The nanobody covers a largely helical surface of Soj, a bacterial sporulation initiation inhibitor protein. The site runs along a helix near the target's C-terminus and takes in neighbouring loops and the end of a helix from much earlier in the chain. All structures and binding outcomes here are computed, and none has been measured.

Target sequence: MRKIIIANQKGGVGKSTTTLNLGAGLARQGKRVLLVDADPQGHISLSLRISTQDKPTLAELLTQETTIPEDVIQNTYIPGLDLIPSDLSLAVADLKLSTLAAKEFRLRNKLLKLTSSYDYMLVDCPPTFGNLTINAFTTGEEILLPLQLGYLSLEGVNNFLDSVSLVNREVNTVIQHKIDLLGVLVTFYDIRTKLAREIYSSVSQIFQNKLLQTKIPSNIKLNEAQSQGKAIFDYAPTSKGALAYAALTDEIIQQRNHP

Starting nanobody: DVQLVESGGGLVQPGGSLRLSCAASGFTLIMYNTGWFRQAPGKEREFIGAITRSGGDTFYAVSVKGRFTISRDNSKNTLYLQMNSLRPEDTAVYYCAAGILLSPEAEDYDYWGQGTLVTVSS

Predicted starting complex, target first:
């Protein structure tokens, strides 16, 4: 099972949109996919219209010893795509994690029994550096970093990468685990603006072979699909957004191993 | 030199079938996403469909979905368009395109063929 963390410390960069539509793209290609909504805002869960009312969620999986992954996994309307949902109770669970044994490894230890059932796991990581993010980094093997181009975007990326290095050095070493950058995904791209082209050139020089070829355009259909509880492929299958996420899906599948 | 060359166009009766080929030379097609476009006389260029680099996914315009099939054979460096149940409104010059981006917009593709004419006459 390939375990990919979708993460950036900056919000509003297309993390949840990417997690949803990459997951849907993988399922379209016949992969078995598990999404993990590790953001207390529950954007993935809301976007797929998954009810958490009176049901166990990621919060219970992380904090309750008797809760197993099968208790919290729900099917989505998309064949081959399942979800571990979240809601605001995850924020309370995040606080409780600080008091638990093996607090850095709660997600990892719970999911070890599940890994043989899915081809891909995608974790929608919160924008903050805390217990949930550390649990994602001890579980996942690769980071996909959505990056919206702007004149301030790169400082946040460096801070994020320093946090990844810290977790690898201080936490993952204990369990002989490592999480590495899979790639940087440019989001909300509009090549027609001069500013976007200039910033893209700088980003390309910095990241080189870690910059994915696929770029996700600014596309109103992506927002509309989310409001309708649908993946882009079902809402607007010939939109720029749909074709871009299909190209991303193909690119991710082709990058099975690091060079 | 980098080229895309379409072939297989011609005259066909309504309800008929035709297979277009697009041969790439001077570059390796597997490095690119590819698509088909068409342009009828006096009209803007129309997106027909697209296929990812590996052939893992395909997309079709509503006007051709169910009738047209895009495929690629990367070992032969060739893209194909199978057109079935042809109609007079399918009459156009058909173009193949290749690019780093996969898109329904013609402006996003880097390389283009010269086109092949398909005429569907009643």
């Amino acid at each position: 099972m390939r375990k990919i963390i979708i993460a950036n410390q900056k919000g509003g960069v297309g993390k949840s949109t990417t997690t949803l539509n990459l997951g849907a793209g993988l399922a379209r290609q016949g992969k078995r996919v598990l999404l993990v909504d590790a953001d207390p805002q529950g954007h993935i869960s809301l976007s797929l219209r998954i009810s958490t009312q009176d049901k166990p969620t990621l919060a219970e999986l992380l904090t309750q010893e008797t809760t197993i992954p099968e208790d919290v996994i729900q099917n989505t309307y998309i064949p081959g795509l399942d979800l571990i949902p979240s809601d605001l109770s995850l924020a309370v669970a995040d606080l409780k994690l600080s008091t638990l044994a093996a607090k850095e490894f709660r997600l990892r230890n719970k999911l070890l029994k599940l890994t043989s059932s899915y081809d891909y796991m995608l974790v929608d990581c919160p924008p903050t550096f805390g217990n949930l993010t550390i649990n994602a980094f001890t579980t996942g093997e690769e980071i996909l970093l959505p990056l919206q181009l702007g004149y301030l975007s790169l400082e946040g990326v460096n801070n994020f990468l320093d946090s990844v290095s810290l977790v690898n050095r201080e936490v993952n070493t204990v369990i002989q685990h490592k999480i590495d950058l899979l790639g940087v995904l440019v989001t909300f791209y509009d090549i027609r603006t001069k500013l976007a082209r200039e910033i893209y050139s700088s980003v390309s020089q910095i990241f080189q072979n870690k910059l994915l070829q696929t770029k996700i355009p600014s596309n109103i259909k992506l927002n509309e699909a989310q409001s309708q509880g649908k993946a882009i492929f079902d809402y607007a299958p010939t939109s720029k957004g749909a074709l871009a996420y299909a190209a991303l899906t193909d690119e991710i599948i082709q990058q099975r191993n690091h060079p | 030199d980098v080229q895309l060359v379409e072939s297989g166009g011609g005259l066909v009766q309504p309800g008929g079938s035709l297979r277009l080929s697009c041969a790439a030379s001077g570059f390796t097609l597997i490095m690119y996403n590819t698509g088909w476009f068409r342009q009828a006389p006096g009209k803007e260029r129309e997106f027909i469909g697209a296929i990812t680099r590996s052939g893992g996914d395909t997309f079709y315009a509503v006007s051709v979905k169910g009738r047209f099939t895009i495929s690629r054979d990367n070992s032969k460096n060739t893209l194909y368009l199978q057109m079935n149940s042809l109609r007079p409104e399918d009459t156009a010059v058909y173009y193949c395109a290749a690019g780093i981006l996969l898109s329904p917009e013609a402006e996003d593709y880097d390389y283009w063929g010269q086109g092949t004419l398909v005429t569907v006459s009643s």

Numbering is sequential along each chain, with no antibody scheme applied. At the start, the binder's CDR2 lies around the target's Ala246 and Asp250, while CDR3 reaches Gln213, Lys240, Leu243 and Ala247. Each mutant is made from the incumbent, the best design so far, and compared with it.

## Mutant 1: G56P

Against Soj, the G56P mutant is predicted to perform worse than the incumbent. Gly56 sits in CDR2, just brushing the target's Gln29 and Asp250. With proline there, the binder cannot be placed reliably, so there are no new contacts to read. The loop may need a backbone conformation that glycine allows and the proline ring forbids. Gly56 stays.

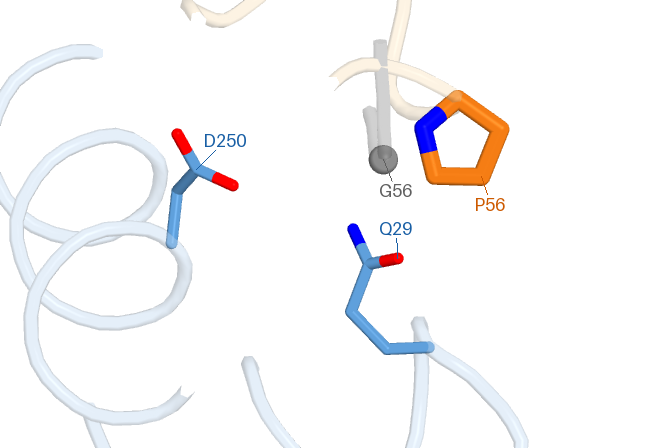
G56P beside the target's Gln29 and Asp250, with the old residue in gray, the new one in orange and target residues in blue. Only one of the repeated predictions is pictured each time, with dashes for its possible hydrogen bonds; the description keeps to bonds found in a majority of the models.

## Mutant 2: L102Y

If the binder is edited by L102Y, it is expected to bind far less strongly. Leu102, in CDR3, rests against the target's Leu243 and Ala247, a hydrophobic patch spanning one helical turn. The tyrosine mutant yields no trustworthy binding geometry. A large, rigid ring probably fits poorly where the smaller aliphatic side chain sits, and leucine is retained.

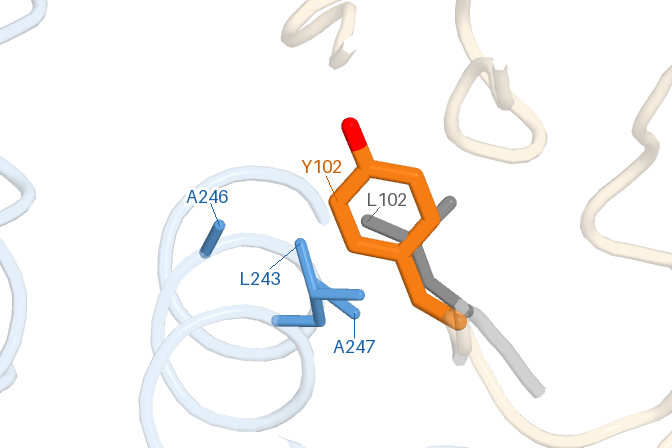
L102Y with the target's Leu243, Ala246 and Ala247.

## Mutant 3: D57F

With D57F, the prediction is much better binding. Asp57 in CDR2 forms a salt bridge with the target's Arg28. Phenylalanine gives that up and lies against Gly25, Gln29, Ala246 and Thr249, spanning the two target helices. The small glycine and alanine plausibly leave a hollow where burying a ring is worth more than the ion pair.

Nearby, the binder's Ser54 gains contact with the target's Gln254, and Gly56 gains a backbone hydrogen bond to Gln29, although the binder's Phe59 loses touch with Phe233. This mutant becomes the incumbent.

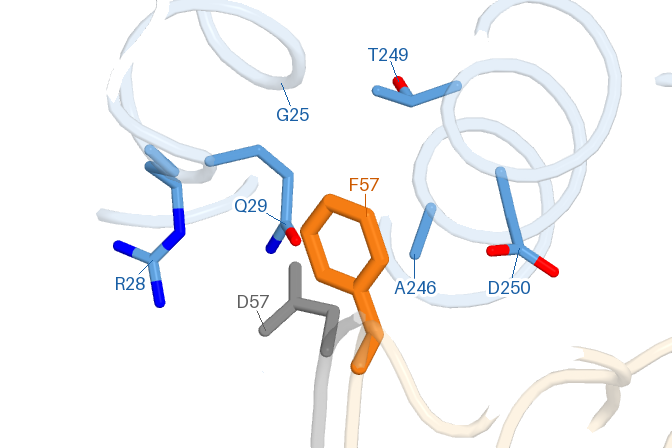
D57F among the target's Gly25, Arg28, Gln29, Ala246, Thr249 and Asp250.

## Mutant 4: P104I

The P104I mutant performs far worse than the incumbent in the prediction. Pro104 in CDR3 leans on the target's Ser239 and Lys240, whereas isoleucine meets Leu243 instead. The salt bridges from the binder's Glu105 and Asp108 to Lys240 also disappear, which suggests that proline holds the loop in a shape that presents those carboxylates. Pro104 stays.

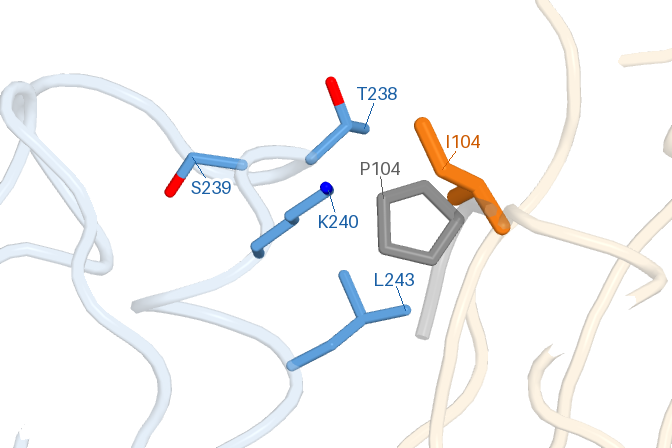
P104I beside the target's Thr238, Ser239, Lys240 and Leu243.

## Mutant 5: T34P

Edited by T34P, the binder is expected to hold Soj less strongly. Neither residue at this CDR1 position makes a lasting contact with the target, yet the binder's Ile100 loses its contact with the target's Gln213. The effect looks indirect: proline lacks a backbone NH and may disturb the structure supporting CDR3. The edit is dropped.

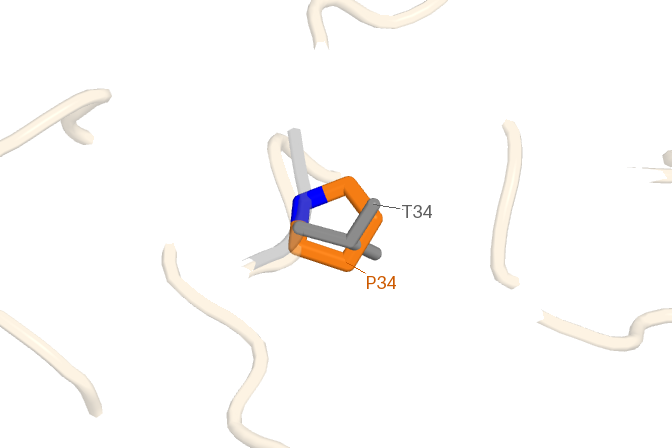
T34P, with no target residue close enough to be drawn.

## Mutant 6: R53I

For R53I, the computed result is better binding. Arg53 in CDR2 has a hydrogen bond to the target's Gln213 and a backbone hydrogen bond to Asp250. Isoleucine keeps only the latter, so the contacts do not explain the gain. Perhaps a shorter, less flexible side chain costs less to immobilize. R53I joins D57F in the incumbent.

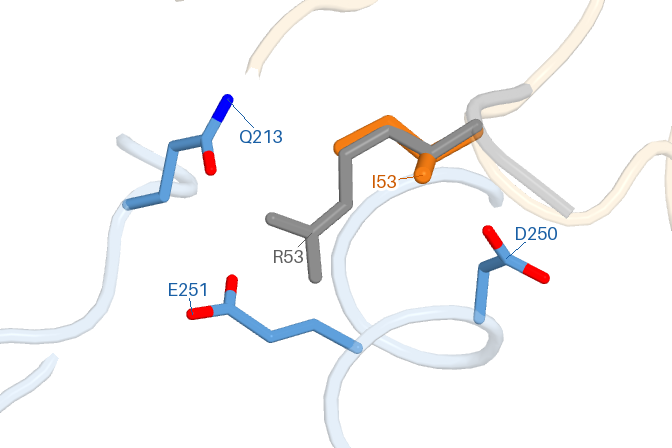
R53I near the target's Gln213, Asp250 and Glu251.

## Mutant 7: F57D

Against the target, the F57D mutant is predicted to fare far worse than the incumbent. Aspartate recovers the salt bridge with the target's Arg28 and hydrogen-bonds to Gln29, but the ring's packing across Gly25, Gln29, Ala246 and Thr249 is gone. The binder's Phe59 regains the target's Phe233, while its Ser54 and Leu101 part from Gln254 and Tyr189, respectively.

The swap thus favors phenylalanine in both directions, supporting the view that this spot rewards burial over charge pairing. Phe57 stays.

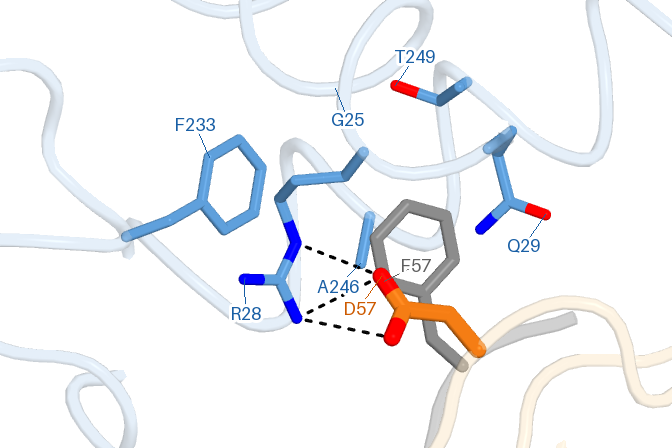
F57D among the target's Gly25, Arg28, Gln29, Phe233, Ala246 and Thr249.

## Mutant 8: I30G, S54T and I100T

If the binder takes I30G, S54T and I100T together, it is predicted to bind more strongly. Position 30 in CDR1 has no persistent target contact before or after. In CDR2, Thr54 keeps serine's backbone and side-chain hydrogen bonds to the target's Asp250 and its contact with Gln254, and now also nestles against Asp250. In CDR3, Ile100 only grazes the target's Gln213 and Lys215, whereas Thr100 sits against Gln213 and makes a backbone hydrogen bond to it. The binder's Leu101 loses contact with the target's Tyr189.

Either threonine could be helping, but this mutant cannot apportion the credit. All three edits are carried forward.

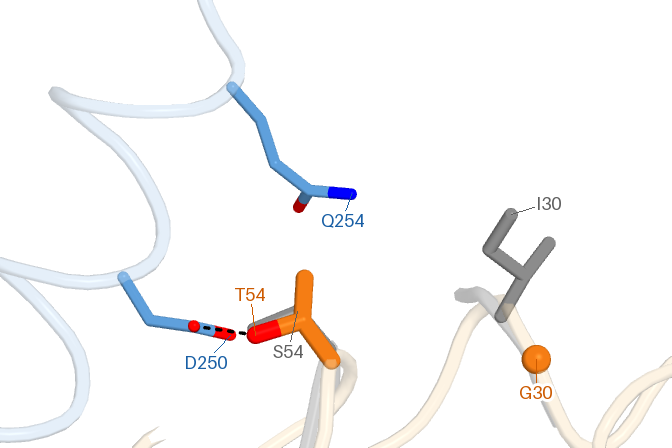
S54T and I30G, with the target's Asp250 and Gln254.

## Mutant 9: I53V

With I53V, modelled binding is about the same. Valine preserves isoleucine's backbone hydrogen bond to the target's Asp250. Both side chains are hydrophobic and β-branched, and isoleucine's extra carbon seems to add little. The incumbent keeps Ile53.

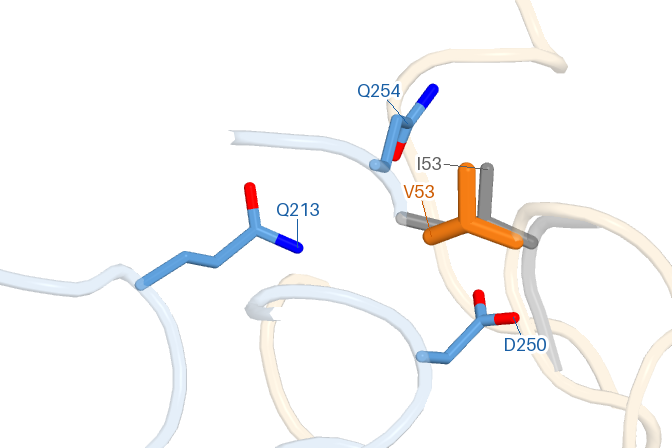
I53V near the target's Gln213, Asp250 and Gln254.

## Mutant 10: M31A, T54S and T100V

The mutant carrying M31A, T54S and T100V is predicted to perform on par with the incumbent. Ala31 in CDR1, like methionine, only skims the target's Gln213. Ser54 keeps the hydrogen bonds to the target's Asp250 but loses the packing there and at Gln254. Val100 reproduces threonine's contacts with Gln213, including the backbone hydrogen bond.

Neither the methyl at 54 nor the hydroxyl at 100 appears essential, though opposing effects could be cancelling. None of these edits is kept.

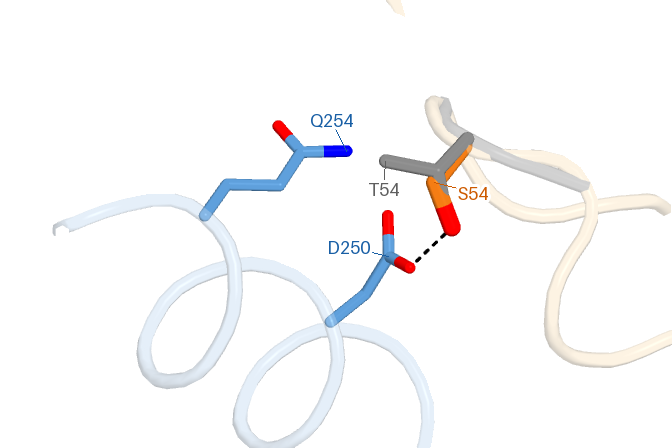
T54S beside the target's Asp250 and Gln254.

## Mutant 11: M31T

Edited by M31T, the binder is expected to bind about as strongly as before. Methionine's glancing contact with the target's Gln213 becomes a backbone hydrogen bond. At the rim of an interface, such a bond may do little more than replace one to water. Met31 stays.

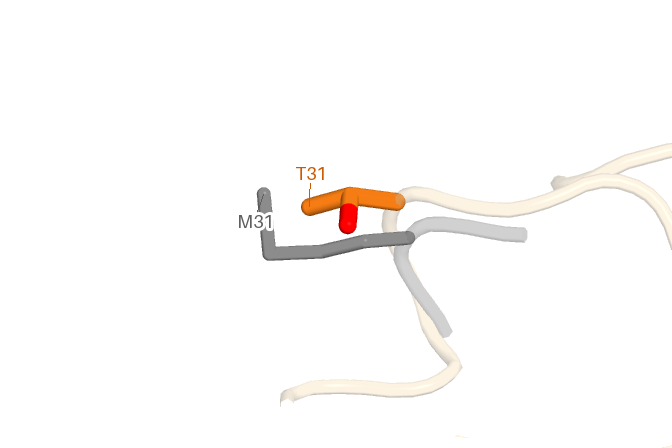
M31T, with no target residue drawn.

## Mutant 12: L102F

For L102F, the prediction is much worse binding. Phenylalanine still meets the target's Leu243 and Ala247, but the binder shifts on the surface. Its Thr52 leaves the target's Ala246 and Asp250, and its Ile53 loses the backbone hydrogen bond to Asp250. New contacts from the binder's Ile53, Phe57 and Phe59 to Gln213, Asp250 and Thr238, respectively, do not compensate.

Taken with L102Y, this points to ring size or shape as the trouble, since it arises even without tyrosine's hydroxyl. Leu102 stays.

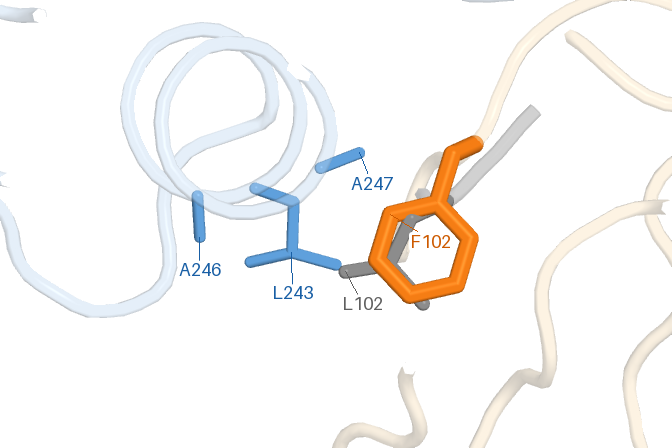
L102F with the target's Leu243, Ala246 and Ala247.

## Mutant 13: T52F, G56Y and T100H

Against Soj, the mutant with T52F, G56Y and T100H is computed to perform far worse than the incumbent. The binder sits differently: Phe52 trades threonine's place on the target's Ala246 and Asp250 for Gln213, Thr214, Ala247 and Glu251. Tyr56 touches the target's Gln254, and glycine's backbone hydrogen bond to Gln29 is lost. His100 exchanges the contacts with the target's Gln213 for a backbone hydrogen bond to Lys215.

The binder's Ile53 now meets Gln213 and its Phe57 reaches Leu243 and Ala247, but Ile53 and Thr54 lose their hydrogen bonds to the target's Asp250. Added bulk probably dislodges CDR2, though no single edit can be blamed. The incumbent stands.

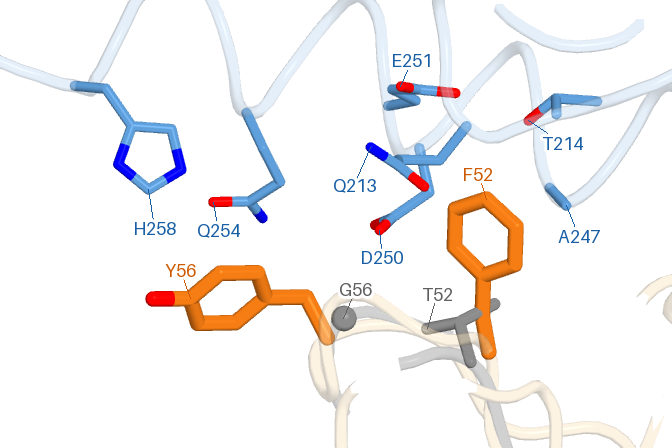
T52F and G56Y, with the old binder laid onto the new pose, near the target's Gln213, Thr214, Ala247, Asp250, Glu251 and Gln254.

## Mutant 14: M31E, T52K and T100H

If the binder takes M31E, T52K and T100H, it is predicted to bind far less strongly. In the incumbent, Thr52 rests on the target's Ala246 and Asp250, while Met31 brushes the target's Gln213 and Thr100 bonds to it. The mutant has no dependable placement to compare. Like the previous mutant, it combines His100 with a larger residue at 52, so both are suspects, but neither is isolated and Glu31 may contribute. The edits are discarded.

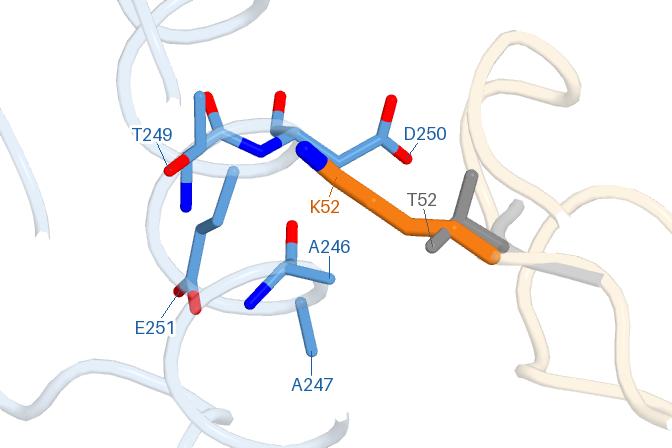
T52K, with the mutant laid onto the earlier design's pose, beside the target's Ala246, Ala247, Thr249, Asp250 and Glu251.

## The final design

The best design is mutant 8, which differs from the start by I30G, R53I, S54T, D57F and I100T. It is predicted to bind far better than the starting nanobody, and its interface is modelled with confidence.

Final sequence: DVQLVESGGGLVQPGGSLRLSCAASGFTLGMYNTGWFRQAPGKEREFIGAITITGGFTFYAVSVKGRFTISRDNSKNTLYLQMNSLRPEDTAVYYCAAGTLLSPEAEDYDYWGQGTLVTVSS

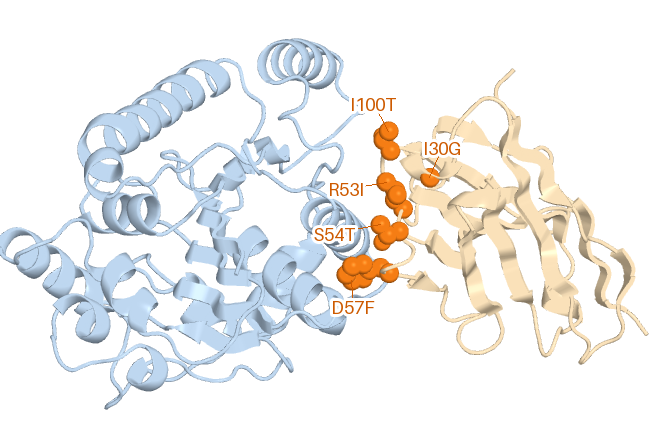
The whole final complex, with Soj in pale blue, the binder in pale orange and the side chains that differ from the start as orange spheres.

## What Soj wants from a binder

In CDR2, the predictions most clearly favor phenylalanine at 57, lying between the target's Gly25 and Ala246. Beside it, the binder's Phe59, never varied, covers Pro237, Leu243 and Ala246. Around the target's Asp250, they favor compact residues that preserve the loop's hydrogen bonds: threonine at 52, isoleucine or valine at 53, and threonine or serine at 54. Glycine at 56 supplies the backbone bond to the target's Gln29.

In CDR3, they favor leucine at 102 against the target's Leu243 and Ala247, and proline at 104, with the binder's Glu105 and Asp108 paired to Lys240. Threonine, or apparently valine, suits position 100 beside the target's Gln213. Position 31 in CDR1 looks tolerant of smaller neutral residues.

The predictions argue against aspartate at 57, aromatic rings at 102, isoleucine at 104 and proline at 34 or 56. Larger residues at 52, tyrosine at 56 and histidine at 100 also look risky, although they were tried only in combination.